Reading a minibinder interface on FliG

The starting design is a 63-residue minibinder that sits against the C-terminal domain of a Treponema FliG flagellar motor switch protein. It meets this target with its second and third helices and the loop leading into the second. All structures and outcomes here are computed rather than measured, and each predicted change in binding reflects how a structure prediction model scores the interface.

Target sequence: MKNAMTFDDIYLLKDSAVKLVLKKIDVMDLEYALMEATAEVKDAFFRNMSKCAEQMITEDMQYNTDVSCKDSFEAQQKILDTIFGLEKSGKIRLPEK

Starting binder sequence: MSEEKKEKLREAIRRIASKLFRNGKHQIEVLNELDDLDKILDNEEEGEEFRQLVREVIAEIKQ

This is the structural model for those sequences.
Amino acid sequence: MKNAMTFDDIYLLKDSAVKLVLKKIDVMDLEYALMEATAEVKDAFFRNMSKCAEQMITEDMQYNTDVSCKDSFEAQQKILDTIFGLEKSGKIRLPEK
Amino acid sequence: MSEEKKEKLREAIRRIASKLFRNGKHQIEVLNELDDLDKILDNEEEGEEFRQLVREVIAEIKQ
């Protein structure tokens, strides 16, 4: 199913796709989304940004302990919507598995 | 880090970040461009101070 991708499937994206996603999303949305993310999804984002950005995001996540699960899942959906938009415009390809 | 070095870094961060935000760049893109300033830092302790300067300047710009 071409568009059945979930947030947990982001680790299957090519690094080039993740870099494009990172250029289109807000840092707060990423921070909120990663609060409820798997380790492999976190790694997919962090290996595609600078060390400065990774360190700032991980530090902010440690301080933002009051983020609700609802806020996290809403942010995850915003990122998924961005991914789907990039796929529709032909800029990235979604994984088949 | 010395106050003189902090002020030089703060000004550099402000110049870079303001330009990029004015050009419609998102915060991740700004942080990636600021990574090159990391090269003038002497140790990990200065890295933490640098990141705090970045936070202060970005908050200042977004006010």
């Amino acid at each position: 199913m071409k568009n059945a991708m979930t947030f947990d499937d982001i680790y299957l994206l090519k690094d080039s796709a993740v870099k494009l996603v990172l250029k289109k999303i807000d840092v707060m949305d990423l921070e909120y989304a990663l609060m409820e993310a798997t380790a492999e999804v976190k790694d997919a984002f962090f290996r595609n940004m600078s060390k400065c950005a990774e360190q700032m995001i991980t530090e902010d996540m440690q301080y933002n302990t009051d983020v609700s699960c609802k806020d996290s899942f809403e942010a995850q959906q915003k990122i998924l919507d961005t991914i789907f938009g990039l796929e529709k415009s032909g800029k990235i390809r979604l994984p088949e598995k | 880090m010395s106050e003189e070095k902090k002020e030089k870094l703060r000004e550099a961060i402000r110049r870079i970040a303001s330009k990029l935000f004015r050009n419609g760049k998102h915060q991740i893109e700004v942080l990636n461009e600021l990574d090159d300033l990391d090269k003038i830092l002497d140790n990990e302790e200065e890295g933490e101070e640098f990141r705090q300067l970045v936070r202060e300047v970005i908050a200042e710009i977004k006010q």

At one end of the interface, binder residues H26 to E29 lie against target K23, K24 and V27. Further along helix 2, binder L31, N32 and D35 cover the target's loop residue S50 and the helix that follows, which carries C52, A53 and M56. From helix 3, binder R51, V54 and R55 converge on target M56, and the arginines also reach the acidic residues beyond it. Each mutant is made from the best design so far, called the parent, and compared with it.

Binder L31 rests against target A53 and M56. What happens when L31E puts a negative charge there?

Result: The mutant is inferior by the score, and the model cannot place it with confidence. A likely reason is that glutamate must shed water to sit between these nonpolar side chains and gets no polar partner in return.

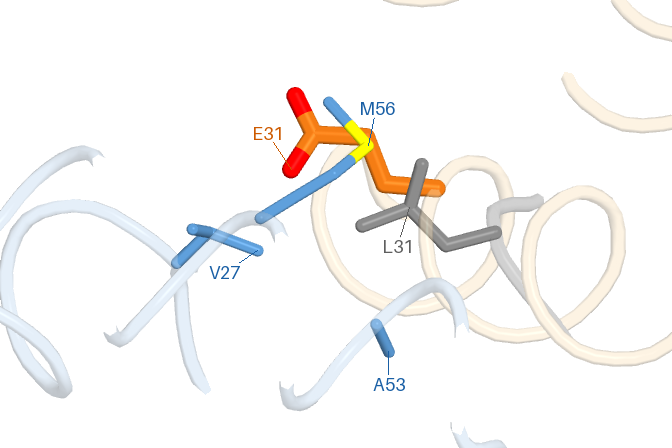
L31E laid onto the parent's pose, with the old side chain in gray, the new one in orange, and target V27, A53 and M56 in blue. Dashes in these pictures mark polar contacts in a single prediction; a bond that most other predictions lack is treated as absent in the text.

How does L31A fare, keeping the side chain facing target A53 and M56 nonpolar while shortening it to a methyl group?

Result: Alanine is also inferior by the score, with no reliable pose, so L31 stays. Being nonpolar is apparently not enough, and the position probably needs the bulk to reach the target.

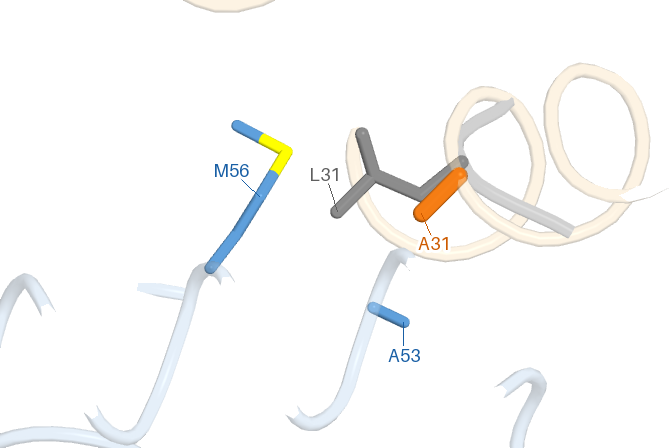
L31A laid onto the parent's pose, beside target A53 and M56.

Binder D35, on helix 2, touches target S50 and C52 and hydrogen-bonds to the C52 backbone. What does D35T do, offering a neutral hydroxyl instead?

Result: By the score, this mutant is inferior, and its placement is uncertain. Aspartate suits the exposed backbone NH groups at the start of a helix, where C52 sits, and threonine may lack the reach and charge for that role.

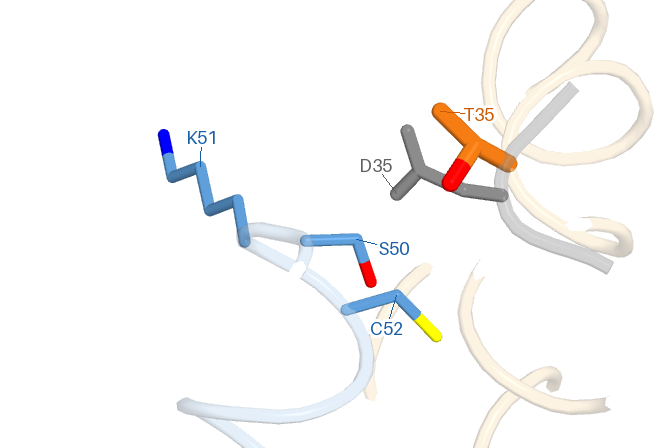
D35T with target S50, K51 and C52.

On helix 3, binder V54 leans on target M56. What comes of V54I, which adds one carbon?

Result: The mutant is superior by the score and becomes the parent. I54 still contacts M56 and gains no new partner, so the contacts alone do not explain the gain, though a snugger fit is plausible.

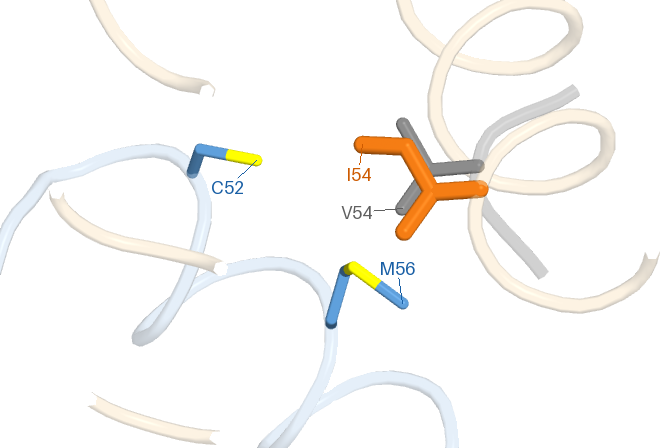
V54I beside target C52 and M56.

Binder R55 lies against target M56 and forms salt bridges with E59 and D60. How does the design respond to an aromatic ring here, R55Y?

Result: It is far inferior by the score, and no dependable pose emerges. Tyrosine could in principle cover methionine, but it has no positive charge for the acidic pair, which probably accounts for the loss.

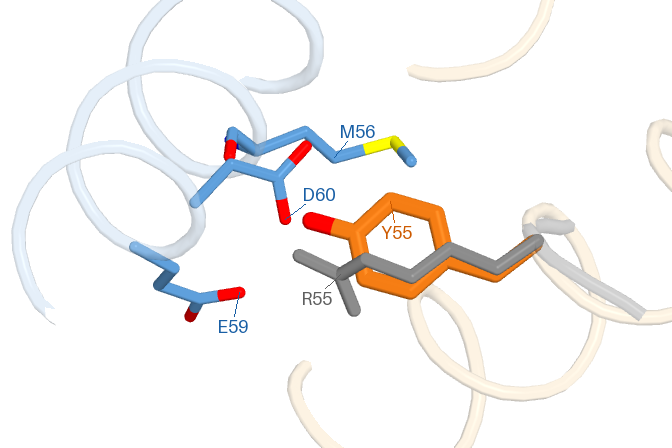
R55Y laid onto the parent's pose, with target M56, E59 and D60.

Leucine branches much as aspartate does but is nonpolar. What follows from D35L, at the binder position that meets target S50 and bonds to the C52 backbone?

Result: The score ranks it far inferior, and the model settles on no clear arrangement. Leucine's side chain cannot accept a hydrogen bond. Together with the threonine mutant, this suggests that the carboxylate itself matters.

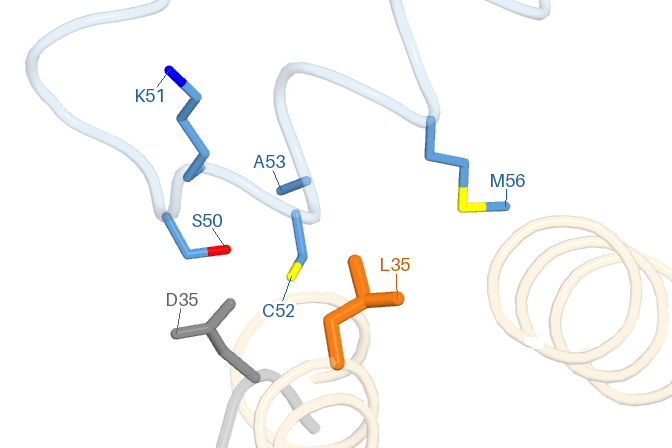
D35L among target S50, K51, C52, A53 and M56.

Binder R51 lies along target Q55, M56 and E59, with a hydrogen bond to Q55 and a salt bridge to E59. What is the effect of exchanging one positive residue for another, R51K?

Result: Lysine is far inferior by the score and leaves the pose in doubt. Arginine's longer reach and broad guanidinium group probably let it engage Q55 and E59 together, which is harder for lysine's single amino group.

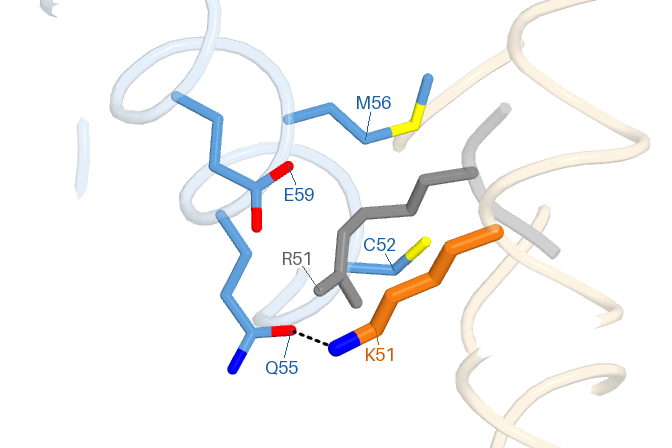
R51K with target C52, Q55, M56 and E59.

The parent's I54 contacts target M56. What if I54F enlarges it to a ring?

Result: This mutant is inferior by the score, so I54 is kept. F54 touches target C52, Q55 and M56, but the binder adopts a different pose. The ring may be too large for the original arrangement, and touching more residues need not mean fitting better.

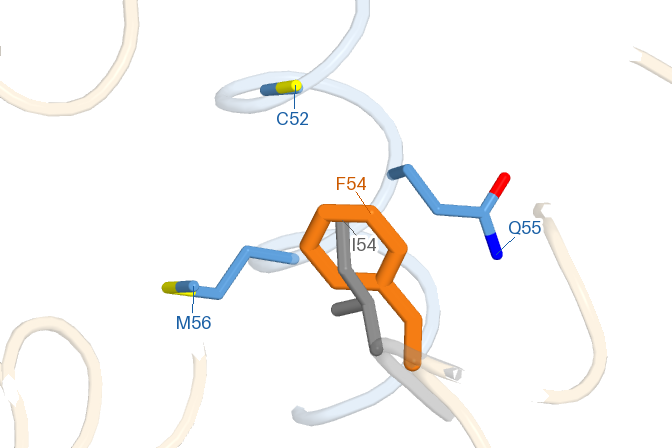
I54F with target C52, Q55 and M56, the old binder laid onto the new pose.

Binder L31 still sits against target A53 and M56. How does a ring fare at this position, with L31Y?

Result: The mutant is far superior by the score, and the new parent carries L31Y/V54I. Y31 has the same partners, A53 and M56. Its broad face probably covers them more fully, and aromatic rings generally pair well with methionine's sulfur.

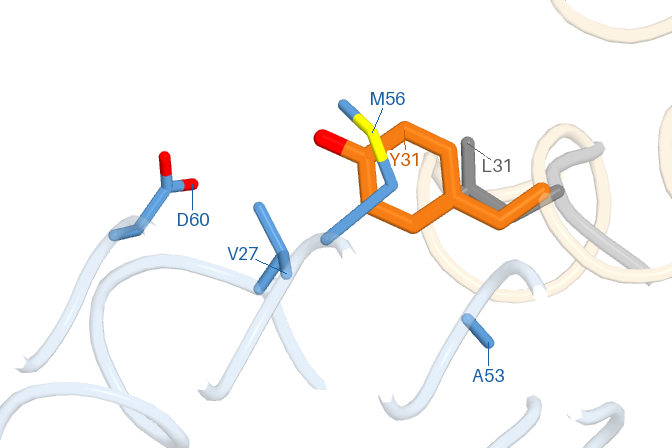
L31Y among target V27, A53, M56 and D60.

In this parent, binder loop residue H26 touches target K24 and I25. What does the nonpolar replacement H26L bring?

Result: It proves far inferior by the score. L26 instead contacts target V27, and its backbone hydrogen-bonds to target D26 and the V27 backbone. Binder Y31 also picks up V27, while binder Q27 loses it. Histidine may hold the loop in a position that suits the wider interface better.

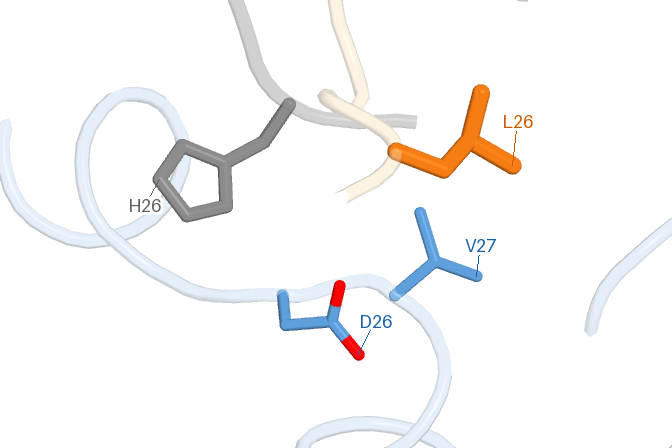
H26L with target D26 and V27, the old binder laid onto the new pose.

What happens when R51E reverses the charge of the binder residue that touches target M56 and bonds with Q55 and E59?

Result: By the score the mutant is far inferior, and it has no trustworthy pose. Glutamate would be expected to repel E59. Since lysine also fares badly, the position seems to need both the charge and the shape of arginine.

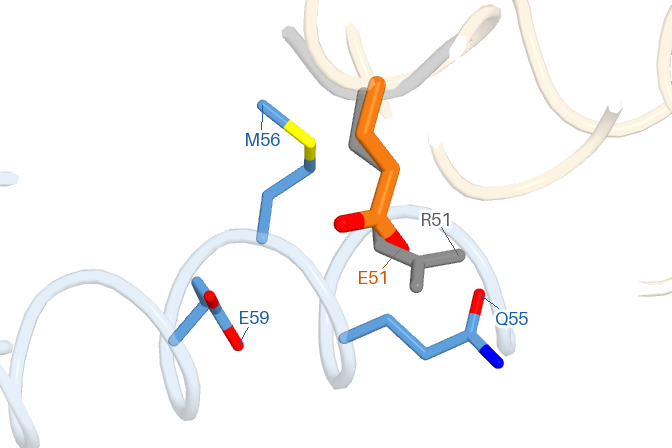
R51E facing target Q55, M56 and E59.

Binder D38, on helix 2, makes no consistent contact with the target. Does the opposite reversal, D38R, change anything?

Result: The mutant is superior by the score, making L31Y/D38R/V54I the parent. R38 reaches target K51 and C52. No salt bridge appears, and K51 is itself positive, so the gain may come from the long side chain extending the contact surface, or from removing a negative charge.

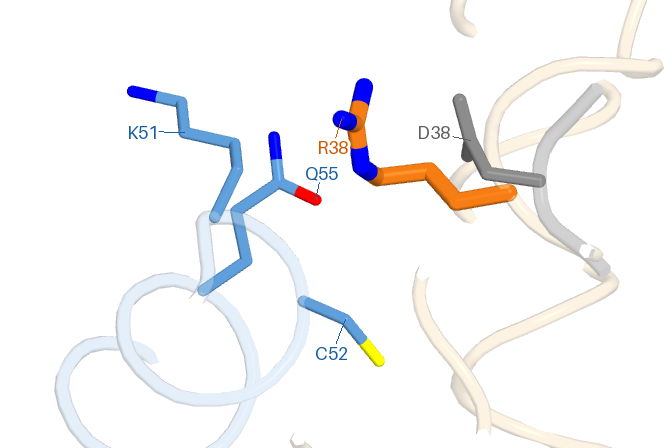
D38R near target K51, C52 and Q55.

Binder R55 spans target M56 and the acidic E59 and D60. How does a compact hydrophobic residue do there, in R55V?

Result: Valine is far inferior by the score, with no convincing placement on the target. A large and a small neutral residue both fall well short here, which points to the salt bridges as arginine's likely contribution.

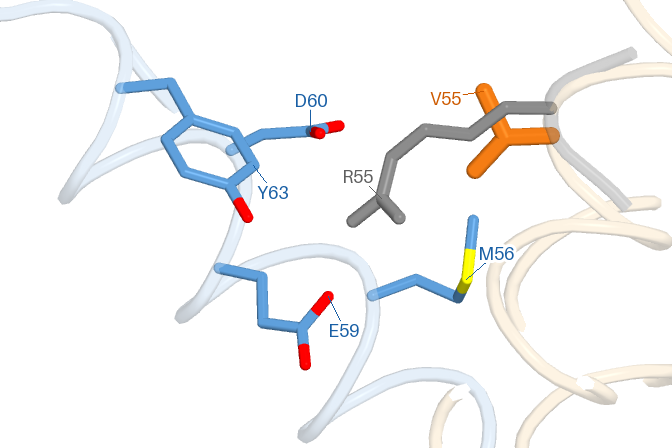
R55V laid onto the parent's pose, with target M56, E59, D60 and Y63.

Binder Y31 covers target A53 and M56. What does Y31I do, swapping the ring for a branched aliphatic chain?

Result: The score marks it far inferior. I31 contacts target C52 as well as A53 and M56. Binder H26 gains contact with target K23 and a hydrogen bond to its backbone, and binder R55 bonds to the M56 backbone. These additions do not explain the drop, which more likely reflects losing the ring's broad surface.

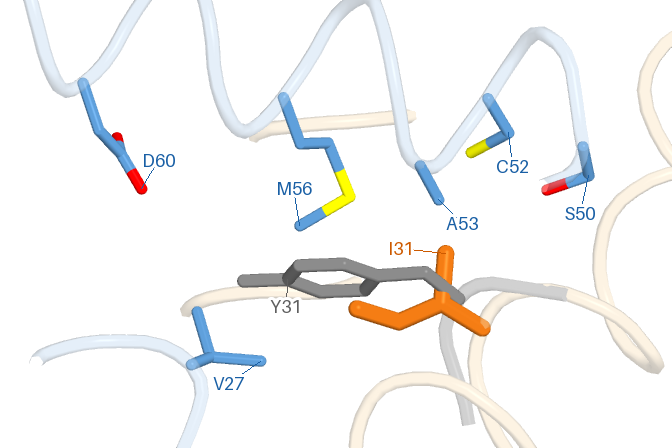
Y31I among target V27, S50, C52, A53, M56 and D60.

Binder N32 sits against target S50 and hydrogen-bonds to both its side chain and its backbone. What is the outcome of N32I, similar in size but nonpolar?

Result: The mutant is far inferior by the score, and the model cannot position it reliably. Isoleucine's side chain forms no hydrogen bonds, so it presumably leaves the polar groups of this target loop without a partner.

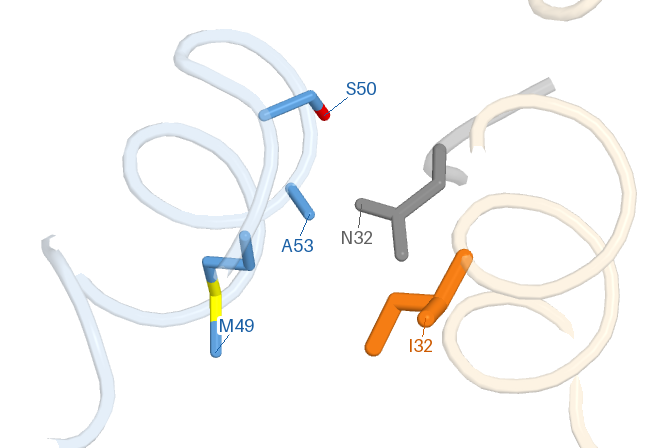
N32I beside target M49, S50 and A53.

And what of N32E, which presents a longer, charged side chain to the same target S50?

Result: It is about level with the parent by the score, so N32 stays. E32 preserves the hydrogen bonds to the S50 side chain and backbone and also touches target M49. Bonding to S50 seems to matter more than which of these residues provides it.

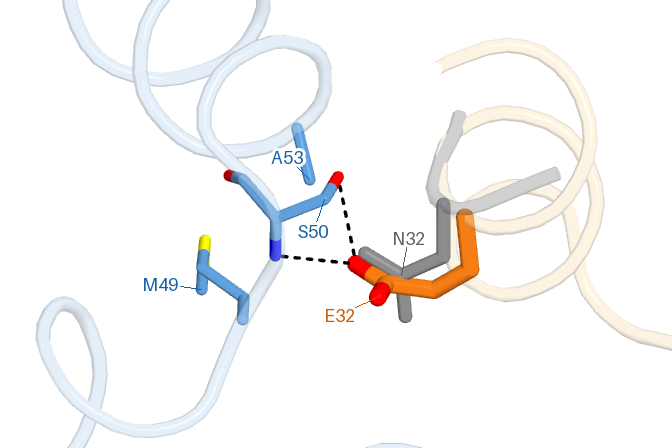
N32E beside target M49, S50 and A53.

With Y31 and R38 now in the binder, what happens if I54V restores the original residue against target M56?

Result: The score is essentially unchanged, and the parent keeps I54. V54 contacts M56 just as isoleucine does. The earlier advantage of isoleucine may depend on its surroundings, although this comparison cannot say whether Y31 or R38 makes the difference.

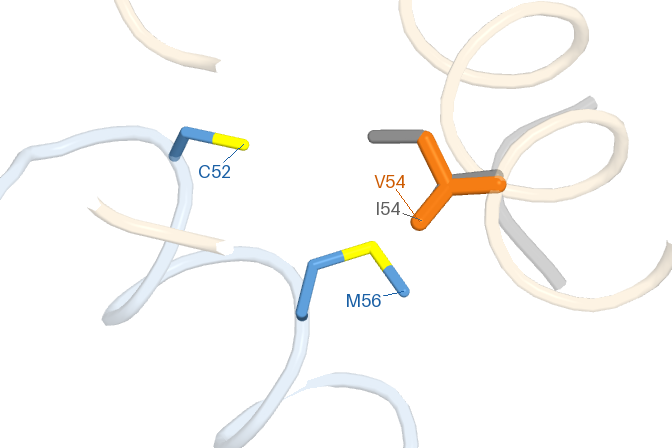
I54V beside target C52 and M56.

Binder R38 lies against target K51 and C52. How does R38E fare, placing a negative charge near that lysine?

Result: Glutamate is inferior by the score, and R38 remains. E38 touches C52 but loses K51, forming no salt bridge, while binder H26 gains a hydrogen bond to the backbone of target I25. With both acidic residues ranking below arginine, reach may count for more here than simple charge pairing.

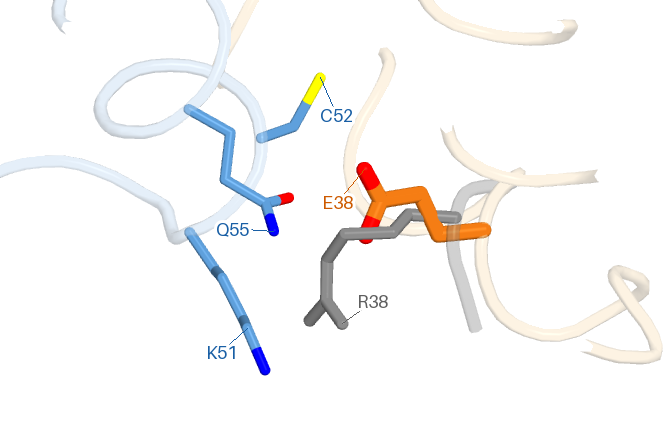
R38E near target K51, C52 and Q55.

The best design overall is L31Y/D38R/V54I. It is far superior to the starting design by the score, and its interface is predicted with confidence.

Final binder sequence: MSEEKKEKLREAIRRIASKLFRNGKHQIEVYNELDDLRKILDNEEEGEEFRQLIREVIAEIKQ

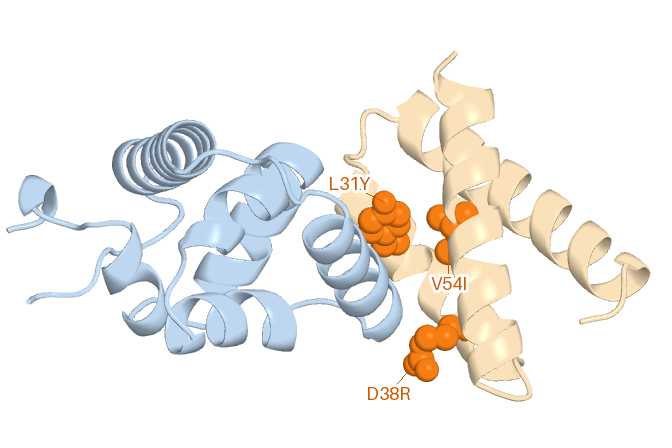
The whole final complex, with the target in pale blue, the binder in pale orange, and the side chains changed by L31Y/D38R/V54I as orange spheres.

For this target, the predictions favor a binder that surrounds target M56 with well-fitted side chains and satisfies the polar groups on either side. Binder position 31 does best with tyrosine over target A53 and M56, ahead of the aliphatic and acidic residues tried. Binder position 54 suits a medium, branched hydrophobic residue, with isoleucine and valine comparable in the final design, whereas phenylalanine there is disfavored.

Around that center, the predictions favor arginine at binder positions 51 and 55, facing target Q55, E59 and D60. They also favor aspartate at binder position 35 for the target C52 backbone, and a hydrogen-bonding residue such as asparagine or glutamate at binder position 32 for target S50. At the binder's edges, histidine is preferred to leucine at 26, and arginine to an acid at 38. The main things to avoid are trading these polar contacts for hydrophobic ones, putting a negative charge at binder position 31 or 51, and assuming that lysine can stand in for R51.